Biochemist: The target is a DUF6894 family protein from Methylobacterium, possibly a single domain of it: MEVHMICRFYFDLADGHTAIQDEEGVEADNYDQALRQASAEIDAMHVRGEMAGIAPYWQLVIRDENGTILSSIPLS

The starting binder is a nanobody, numbered sequentially along its chain: QVKLQQSGGGLVQPGGSLRLSCAASESISSAFLLGWYRQAPGNQRELVATINSYGETYYADSVKGRFTISRDNAKNTVYLQMNNLEPGDTAVYYCNLAEIDEDGTFHRYWGQGTQVTVSS

The two are predicted to dock like this:
């Protein structure tokens, strides 16, 4: 019995050599929804002031359950 | 190490078109994120577009509807078709390949850069 599933996506923080992996992930219907959630999380981080101490050039990297890198979004 | 060789830049009038190419030294049919960034003098390098191994794309708002990223896995090449070019598109364009390896390490590789100049 197959059920169409919400997919799980992971939002890693990366600077080009190091990644802080998201172990919990988020659920989204598809890539477009994952992009919107990632963008919203970046916006929320700015509002909360959580960018302090983050090095320039860090990006939010979207990864799927297979480990495939889907997108890389600049934090600033 | 993945090497990226770019071509296709140059001088163009506003409203014109250019196609940038970037050939990879390894197969791009693997799970790589391919992309284009650009940097104008005095500015940070900014994202232009990405395409993943599933063919899903992301575009910066400033280029949506004018630029198209695509890939040809048989030629190990990623392209950026740039239409309706504006003086604000003047920059050095860099292709980029990104991956996360089996150890969870993020790797990013850059092409050598190609100048695009849009002059009136």
């Amino acid at each position: 019995m197959e059920v169409h599933m919400i997919c799980r996506f992971y939002f890693d923080l990366a600077d080009g050599h190091t990644a802080i992996q998201d172990e919990e992930g988020v659920e989204a219907d598809n890539y477009d929804q994952a992009l919107r959630q990632a963008s919203a999380e970046i916006d929320a981080m700015h509002v909360r002031g959580e960018m302090a101490g983050i090095a320039p050039y860090w990006q939010l990297v979207i990864r799927d359950e297979n480990g495939t890198i889907l997108s890389s979004i600049p934090l600033s | 190490q993945v090497k990226l060789q770019q071509s296709g830049g140059g001088l163009v009038q506003p409203g014109g078109s250019l196609r940038l190419s970037c050939a990879a030294s390894e197969s791009i049919s693997s799970a790589f994120l391919l992309g284009w960034y650009r940097q104008a003098p005095g500015n940070q390098r900014e994202l232009v577009a990405t395409i993943n191994s599933y063919g899903e794309t992301y575009y910066a708002d400033s280029v949506k509807g004018r630029f198209t990223i695509s890939r040809d896995n048989a030629k190990n090449t990623v392209y950026l078709q740039m239409n309706n070019l504006e003086p604000g598109d003047t920059a050095v364009y860099y292709c980029n390949l990104a991956e996360i390896d089996e150890d969870g390490t993020f790797h990013r590789y850059w092409g050598q850069g190609t100048q695009v100049t849009v002059s009136s």

Where does it sit?

Structural biologist: On strands that include target residues D12, A14, Q59, V61 and L70 to S72, with neighbouring loops such as D64 to I69, and the helical residues Y31 and L35. The structures and binding changes all come from a model's assessment of predicted interfaces, with nothing measured. Each trial is compared with the best design so far, the parent sequence.

Biochemist: Binder Y54, in CDR2, hydrogen-bonds to target D64 and N66 and rests against T68 and L70. Evaluate the effect of Y54V on affinity.

Structural biologist: Predicted affinity decreases sharply, and the model cannot place the variant reliably. Valine is short and has no hydroxyl, so it probably cannot reach or bond to that loop.

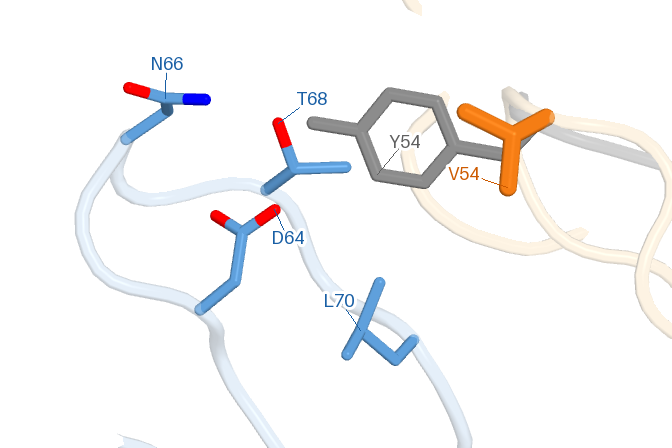
Y54V overlaid on the parent's pose near target D64, N66, T68 and L70, with the old side chain gray, the new one orange and target residues blue. Each close-up shows one of several predicted models, with close polar atoms joined by dashes; the text goes by what most predictions agree on, which may be fewer bonds.

Biochemist: Binder F106, in CDR3, lies against target A14, G16, V61 and I69. What does F106N do to affinity?

Structural biologist: Lowers it greatly in the prediction, leaving no dependable pose. A small polar amide is presumably a poor cover for that largely nonpolar patch.

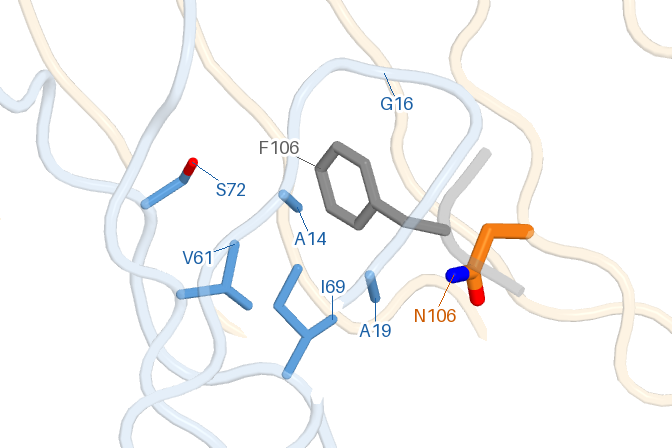
F106N overlaid on the parent's pose near target A14, G16, V61 and I69.

Biochemist: Binder N52, in CDR2, contacts target L70 and hydrogen-bonds to its backbone, while I100, in CDR3, grazes D12, Q21, V61 and R63. True or false: N52I/I100Y would outperform the parent sequence.

Structural biologist: False, it is predicted to underperform badly, with its placement uncertain. Isoleucine's side chain cannot make that hydrogen bond and tyrosine adds bulk, so either could be responsible.

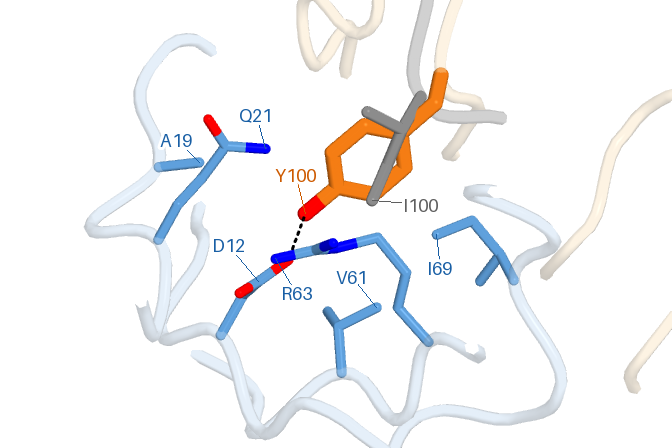
I100Y beside target D12, Q21, V61 and R63.

Biochemist: Binder F32, in CDR1, only brushes target I69, and T105, in CDR3, brushes H17. Does F32L/T105L leave binding better or worse?

Structural biologist: Worse, by the model, which settles on no clear pose. Such faint contacts don't explain the loss.

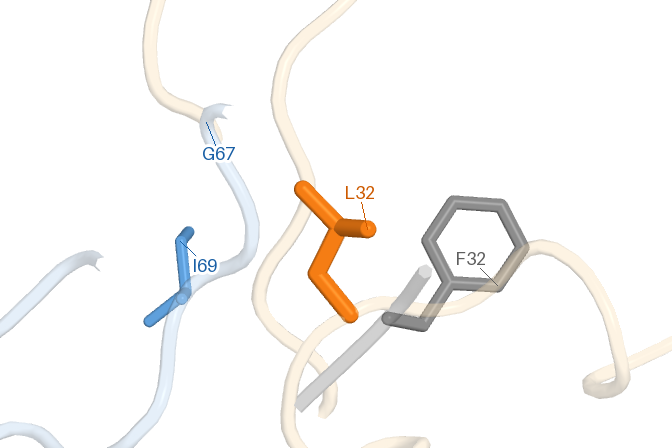
F32L beside target G67 and I69.

Biochemist: Take binder N52, bonded to the target's L70 backbone, and I100, on the fringe near D12 and R63. How does N52E/I100N affect affinity?

Structural biologist: Computed affinity decreases steeply, and the docking is unresolved. Glutamate is longer, charged and normally unable to donate a hydrogen bond, which may matter, but I100N could contribute too.

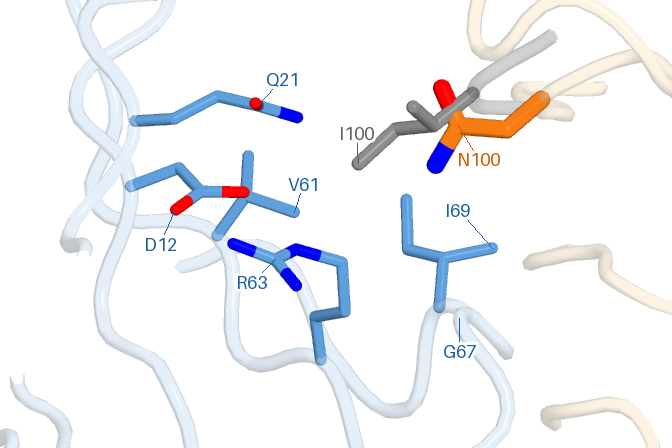
I100N overlaid on the parent's pose near target D12, Q21, V61 and R63.

Biochemist: Binder E56, in CDR2, leans on target Y31, and R108, in CDR3, hydrogen-bonds to Q59 and S72. Tell me what E56V/R108H does to affinity.

Structural biologist: The model lowers it a great deal and finds no convincing arrangement. Both replacements are shorter and may fall short of their partners, though their effects can't be separated.

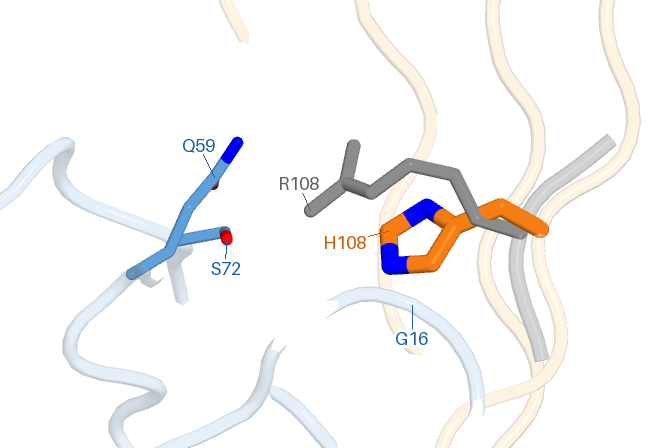
R108H overlaid on the parent's pose near target Q59 and S72.

Biochemist: Binder Y54 bonds to target D64 and N66, and G104, in CDR3, skims A19 and Q21. True or false: Y54T/G104N would beat the parent sequence.

Structural biologist: False, it is expected to fall far behind, with no trustworthy pose. Threonine keeps a hydroxyl but probably holds it too near the backbone to stand in for tyrosine's. Losing the glycine may also cost something.

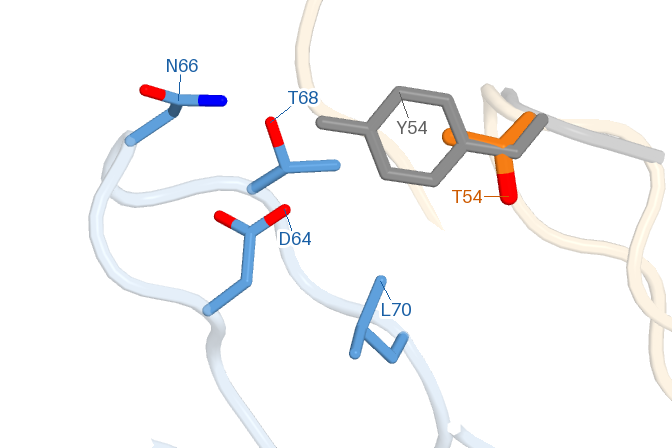
Y54T overlaid on the parent's pose near target D64, N66, T68 and L70.

Biochemist: Now just binder G104, with its light touch on target A19 and Q21. Is binding better or worse with G104Y?

Structural biologist: Much worse in the prediction, and the complex is poorly defined. The contacts say little here. Perhaps the loop needs glycine's backbone freedom, or has no room for a ring.

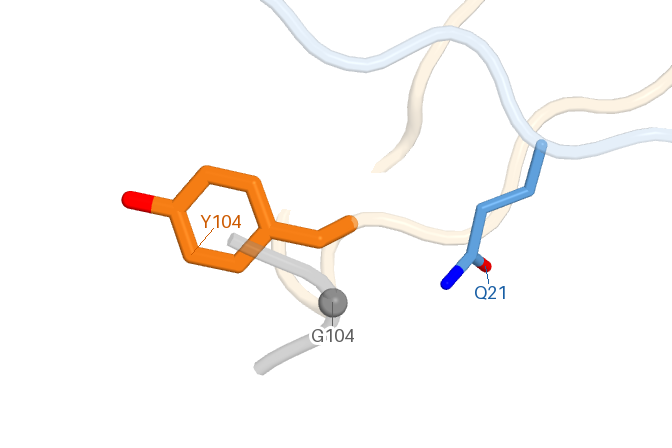
G104Y beside target Q21.

Biochemist: Binder R108 reaches target Q59 and S72 with hydrogen bonds. Evaluate R108N.

Structural biologist: Predicted affinity decreases heavily, without a reliable binding position. Asparagine can hydrogen-bond but, like histidine, likely lacks the length to span those partners.

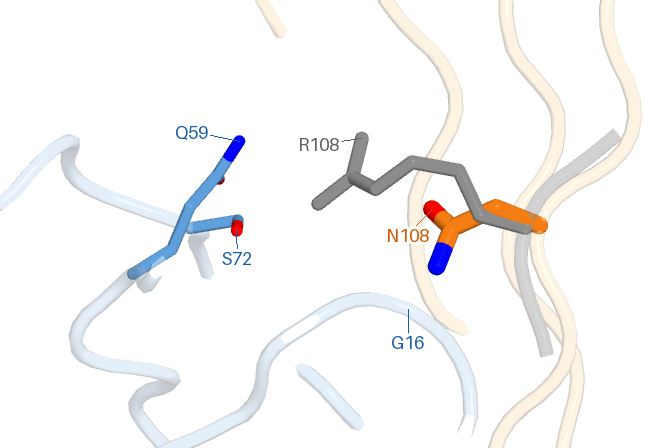
R108N overlaid on the parent's pose near target Q59 and S72.

Biochemist: Binder L33, in CDR1, nestles against target I69, S71 and S72. What does L33I do to affinity?

Structural biologist: Lowers it dramatically, as modelled, and the pose becomes doubtful. The two residues are isomers, but isoleucine branches closer to the backbone, which suggests that exact shape matters against this strand.

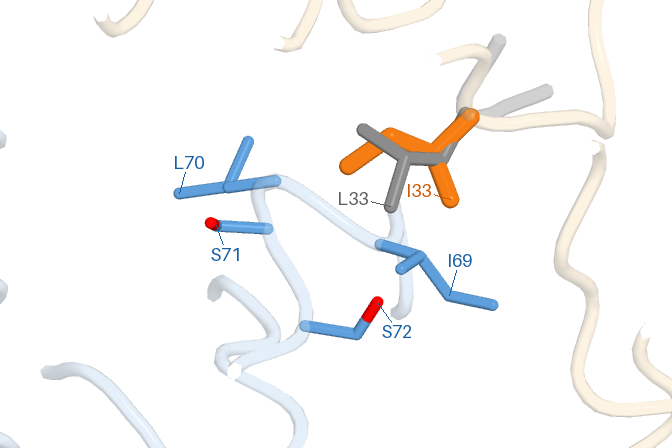
L33I beside target I69, L70, S71 and S72.

Biochemist: Binder Y54 lies on target T68 and L70, bonding to N66 and the acidic D64. True or false: Y54K would outperform the parent sequence.

Structural biologist: False, the prediction is far poorer, with no settled orientation. Lysine could in principle pair with D64, but its flexible chain probably cannot replace a flat ring holding a hydroxyl in position.

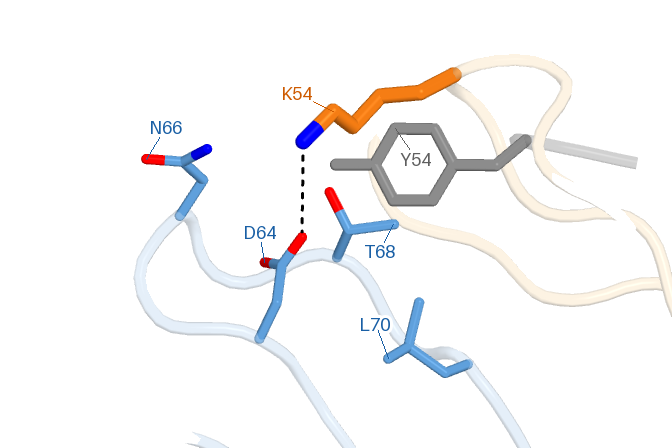
Y54K overlaid on the parent's pose near target D64, N66, T68 and L70.

Biochemist: Consider binder Y54, bonded to target D64 and N66, together with E56, against Y31. Does Y54F/E56D bind better or worse?

Structural biologist: Far worse by computation, and it cannot be positioned with confidence. Phenylalanine keeps the ring but drops the hydroxyl, fitting the idea that both are needed. The shorter aspartate could also be to blame.

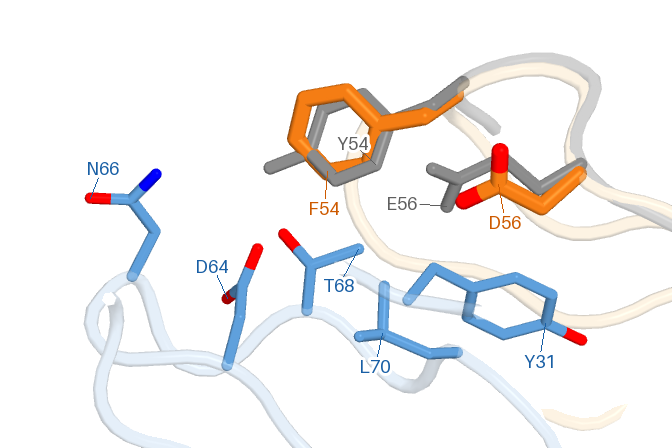
Y54F/E56D overlaid on the parent's pose near target Y31, D64, N66, T68 and L70.

Biochemist: Binder N52 touches target L70 and bonds to its backbone. What effect does N52S have by itself?

Structural biologist: Expected affinity decreases strongly, and no firm pose emerges. Serine is polar but shorter. Taken with the isoleucine and glutamate variants, this suggests the position needs asparagine's particular reach and bonding geometry.

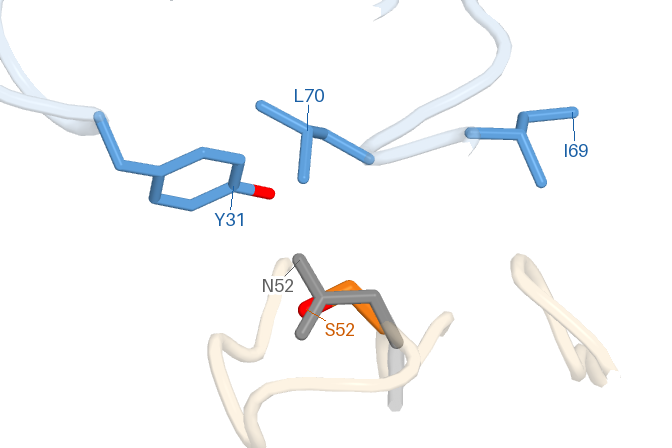
N52S overlaid on the parent's pose near target Y31, I69 and L70.

Biochemist: Binder F106 covers target A14, G16, V61 and I69. Tell me what F106Y does to affinity.

Structural biologist: Raises it, according to the model. Y106 retains those contacts, adds A19 and hydrogen-bonds to target D12. The ring likely still shields the nonpolar patch while the hydroxyl finds a carboxylate at its edge. This variant becomes the parent sequence.

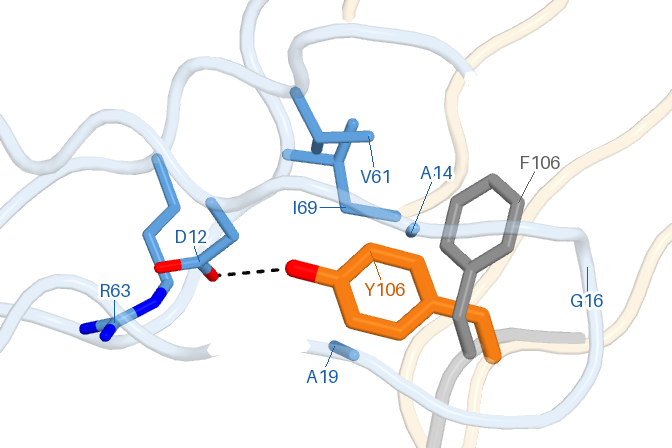
F106Y beside target D12, A14, G16, A19, V61 and I69.

Biochemist: Binder A31, in CDR1, sits against target T68, and T50, in CDR2, just grazes S71. True or false: A31D/T50Q would outperform the parent sequence.

Structural biologist: True, it is predicted to bind better. Q50 hydrogen-bonds to target S71 and the backbone of S72, and lies against S72, while D31 only skims T68 and I69. Elsewhere, binder Y58 loses a contact with target I73, and R108 its bond to Q59. Glutamine's longer reach toward the strand is a plausible explanation, but neither substitution is tested alone. Both carry forward into the parent sequence.

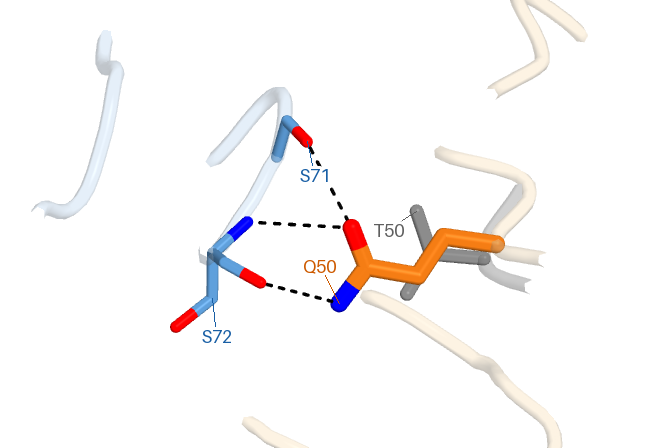
T50Q beside target S71 and S72.

Biochemist: Binder D31 has only that faint contact with target T68 and I69. Does D31Q leave binding better or worse?

Structural biologist: Neither; predicted binding looks about equal. Q31 touches and hydrogen-bonds to T68, but a bond at the rim may merely replace one with water. The parent sequence keeps D31.

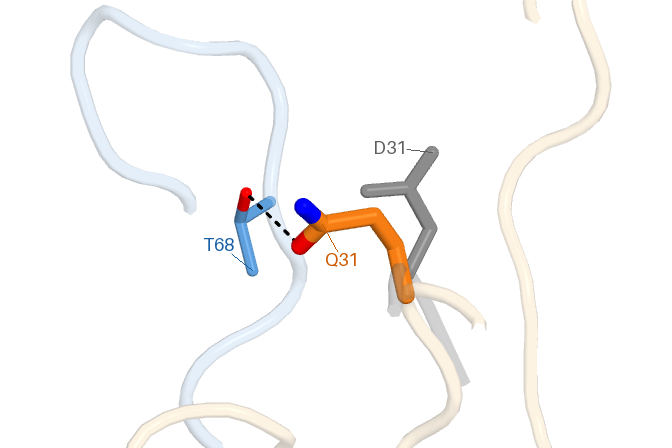
D31Q beside target T68.

Biochemist: Binder T57, in CDR2, hydrogen-bonds through its backbone to target Y31. Y106 bonds to D12 and contacts A14, A19 and V61. Evaluate T57F/Y106N.

Structural biologist: Modelled affinity decreases. F57 loses the bond and just brushes Y31, while N106 loses the D12 bond and only skims the patch around A14 and V61. That echoes F106N, though either substitution could contribute.

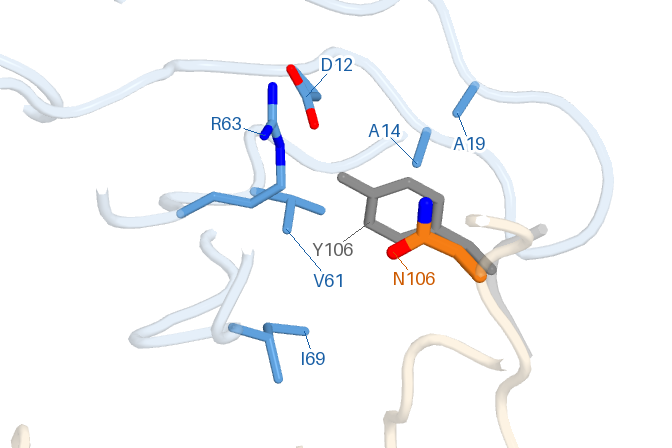
Y106N beside target D12, A14, A19 and V61.

Biochemist: Which design comes out best overall?

Structural biologist: The one carrying A31D/T50Q/F106Y: QVKLQQSGGGLVQPGGSLRLSCAASESISSDFLLGWYRQAPGNQRELVAQINSYGETYYADSVKGRFTISRDNAKNTVYLQMNNLEPGDTAVYYCNLAEIDEDGTYHRYWGQGTQVTVSS

It is predicted to bind far better than the starting design, with moderate confidence in the modelled interface.

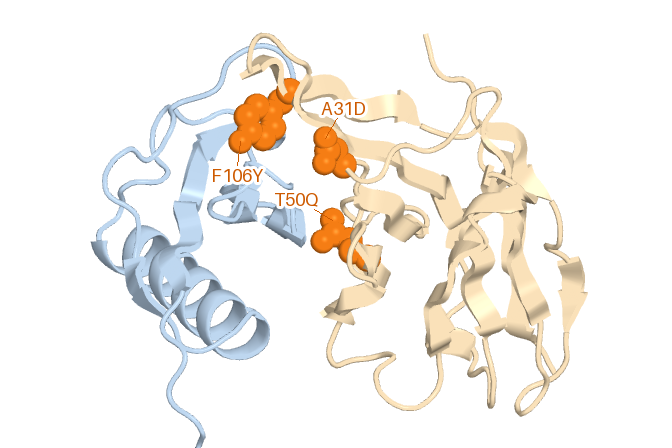
The final complex, with the target pale blue, the binder pale orange and the side chains that differ from the start as orange spheres.

Biochemist: So what does this target want from a binder?

Structural biologist: The predictions favor tyrosine at two binder positions, apparently for its ring and hydroxyl together. Y106 covers target A14, A19 and V61 and bonds to D12. Y54 rests on T68 and L70 and bonds to D64, N66 and, in the final design, T68. Along the target's I69 to S72 stretch, they favor leucine's shape at binder position 33 and a well-placed amide at 52. Glutamine at 50 bonds there too, although its benefit is seen only alongside A31D.

Around that core, binder E56 and T57 meet target Y31, Y58 meets L35, and the framework residues L47 and Y37 meet P74 and Q59. Binder position 31 accepts aspartate or glutamine about equally.

The predictions argue against giving up the ring at 106, replacing Y54 or N52, or putting tyrosine in place of G104. Shortening R108 is unfavorable in the starting design, though it is not among the final design's main contacts. Even a substitution as conservative as L33I is best avoided, since this surface appears to need shape and reach as much as the right class of side chain.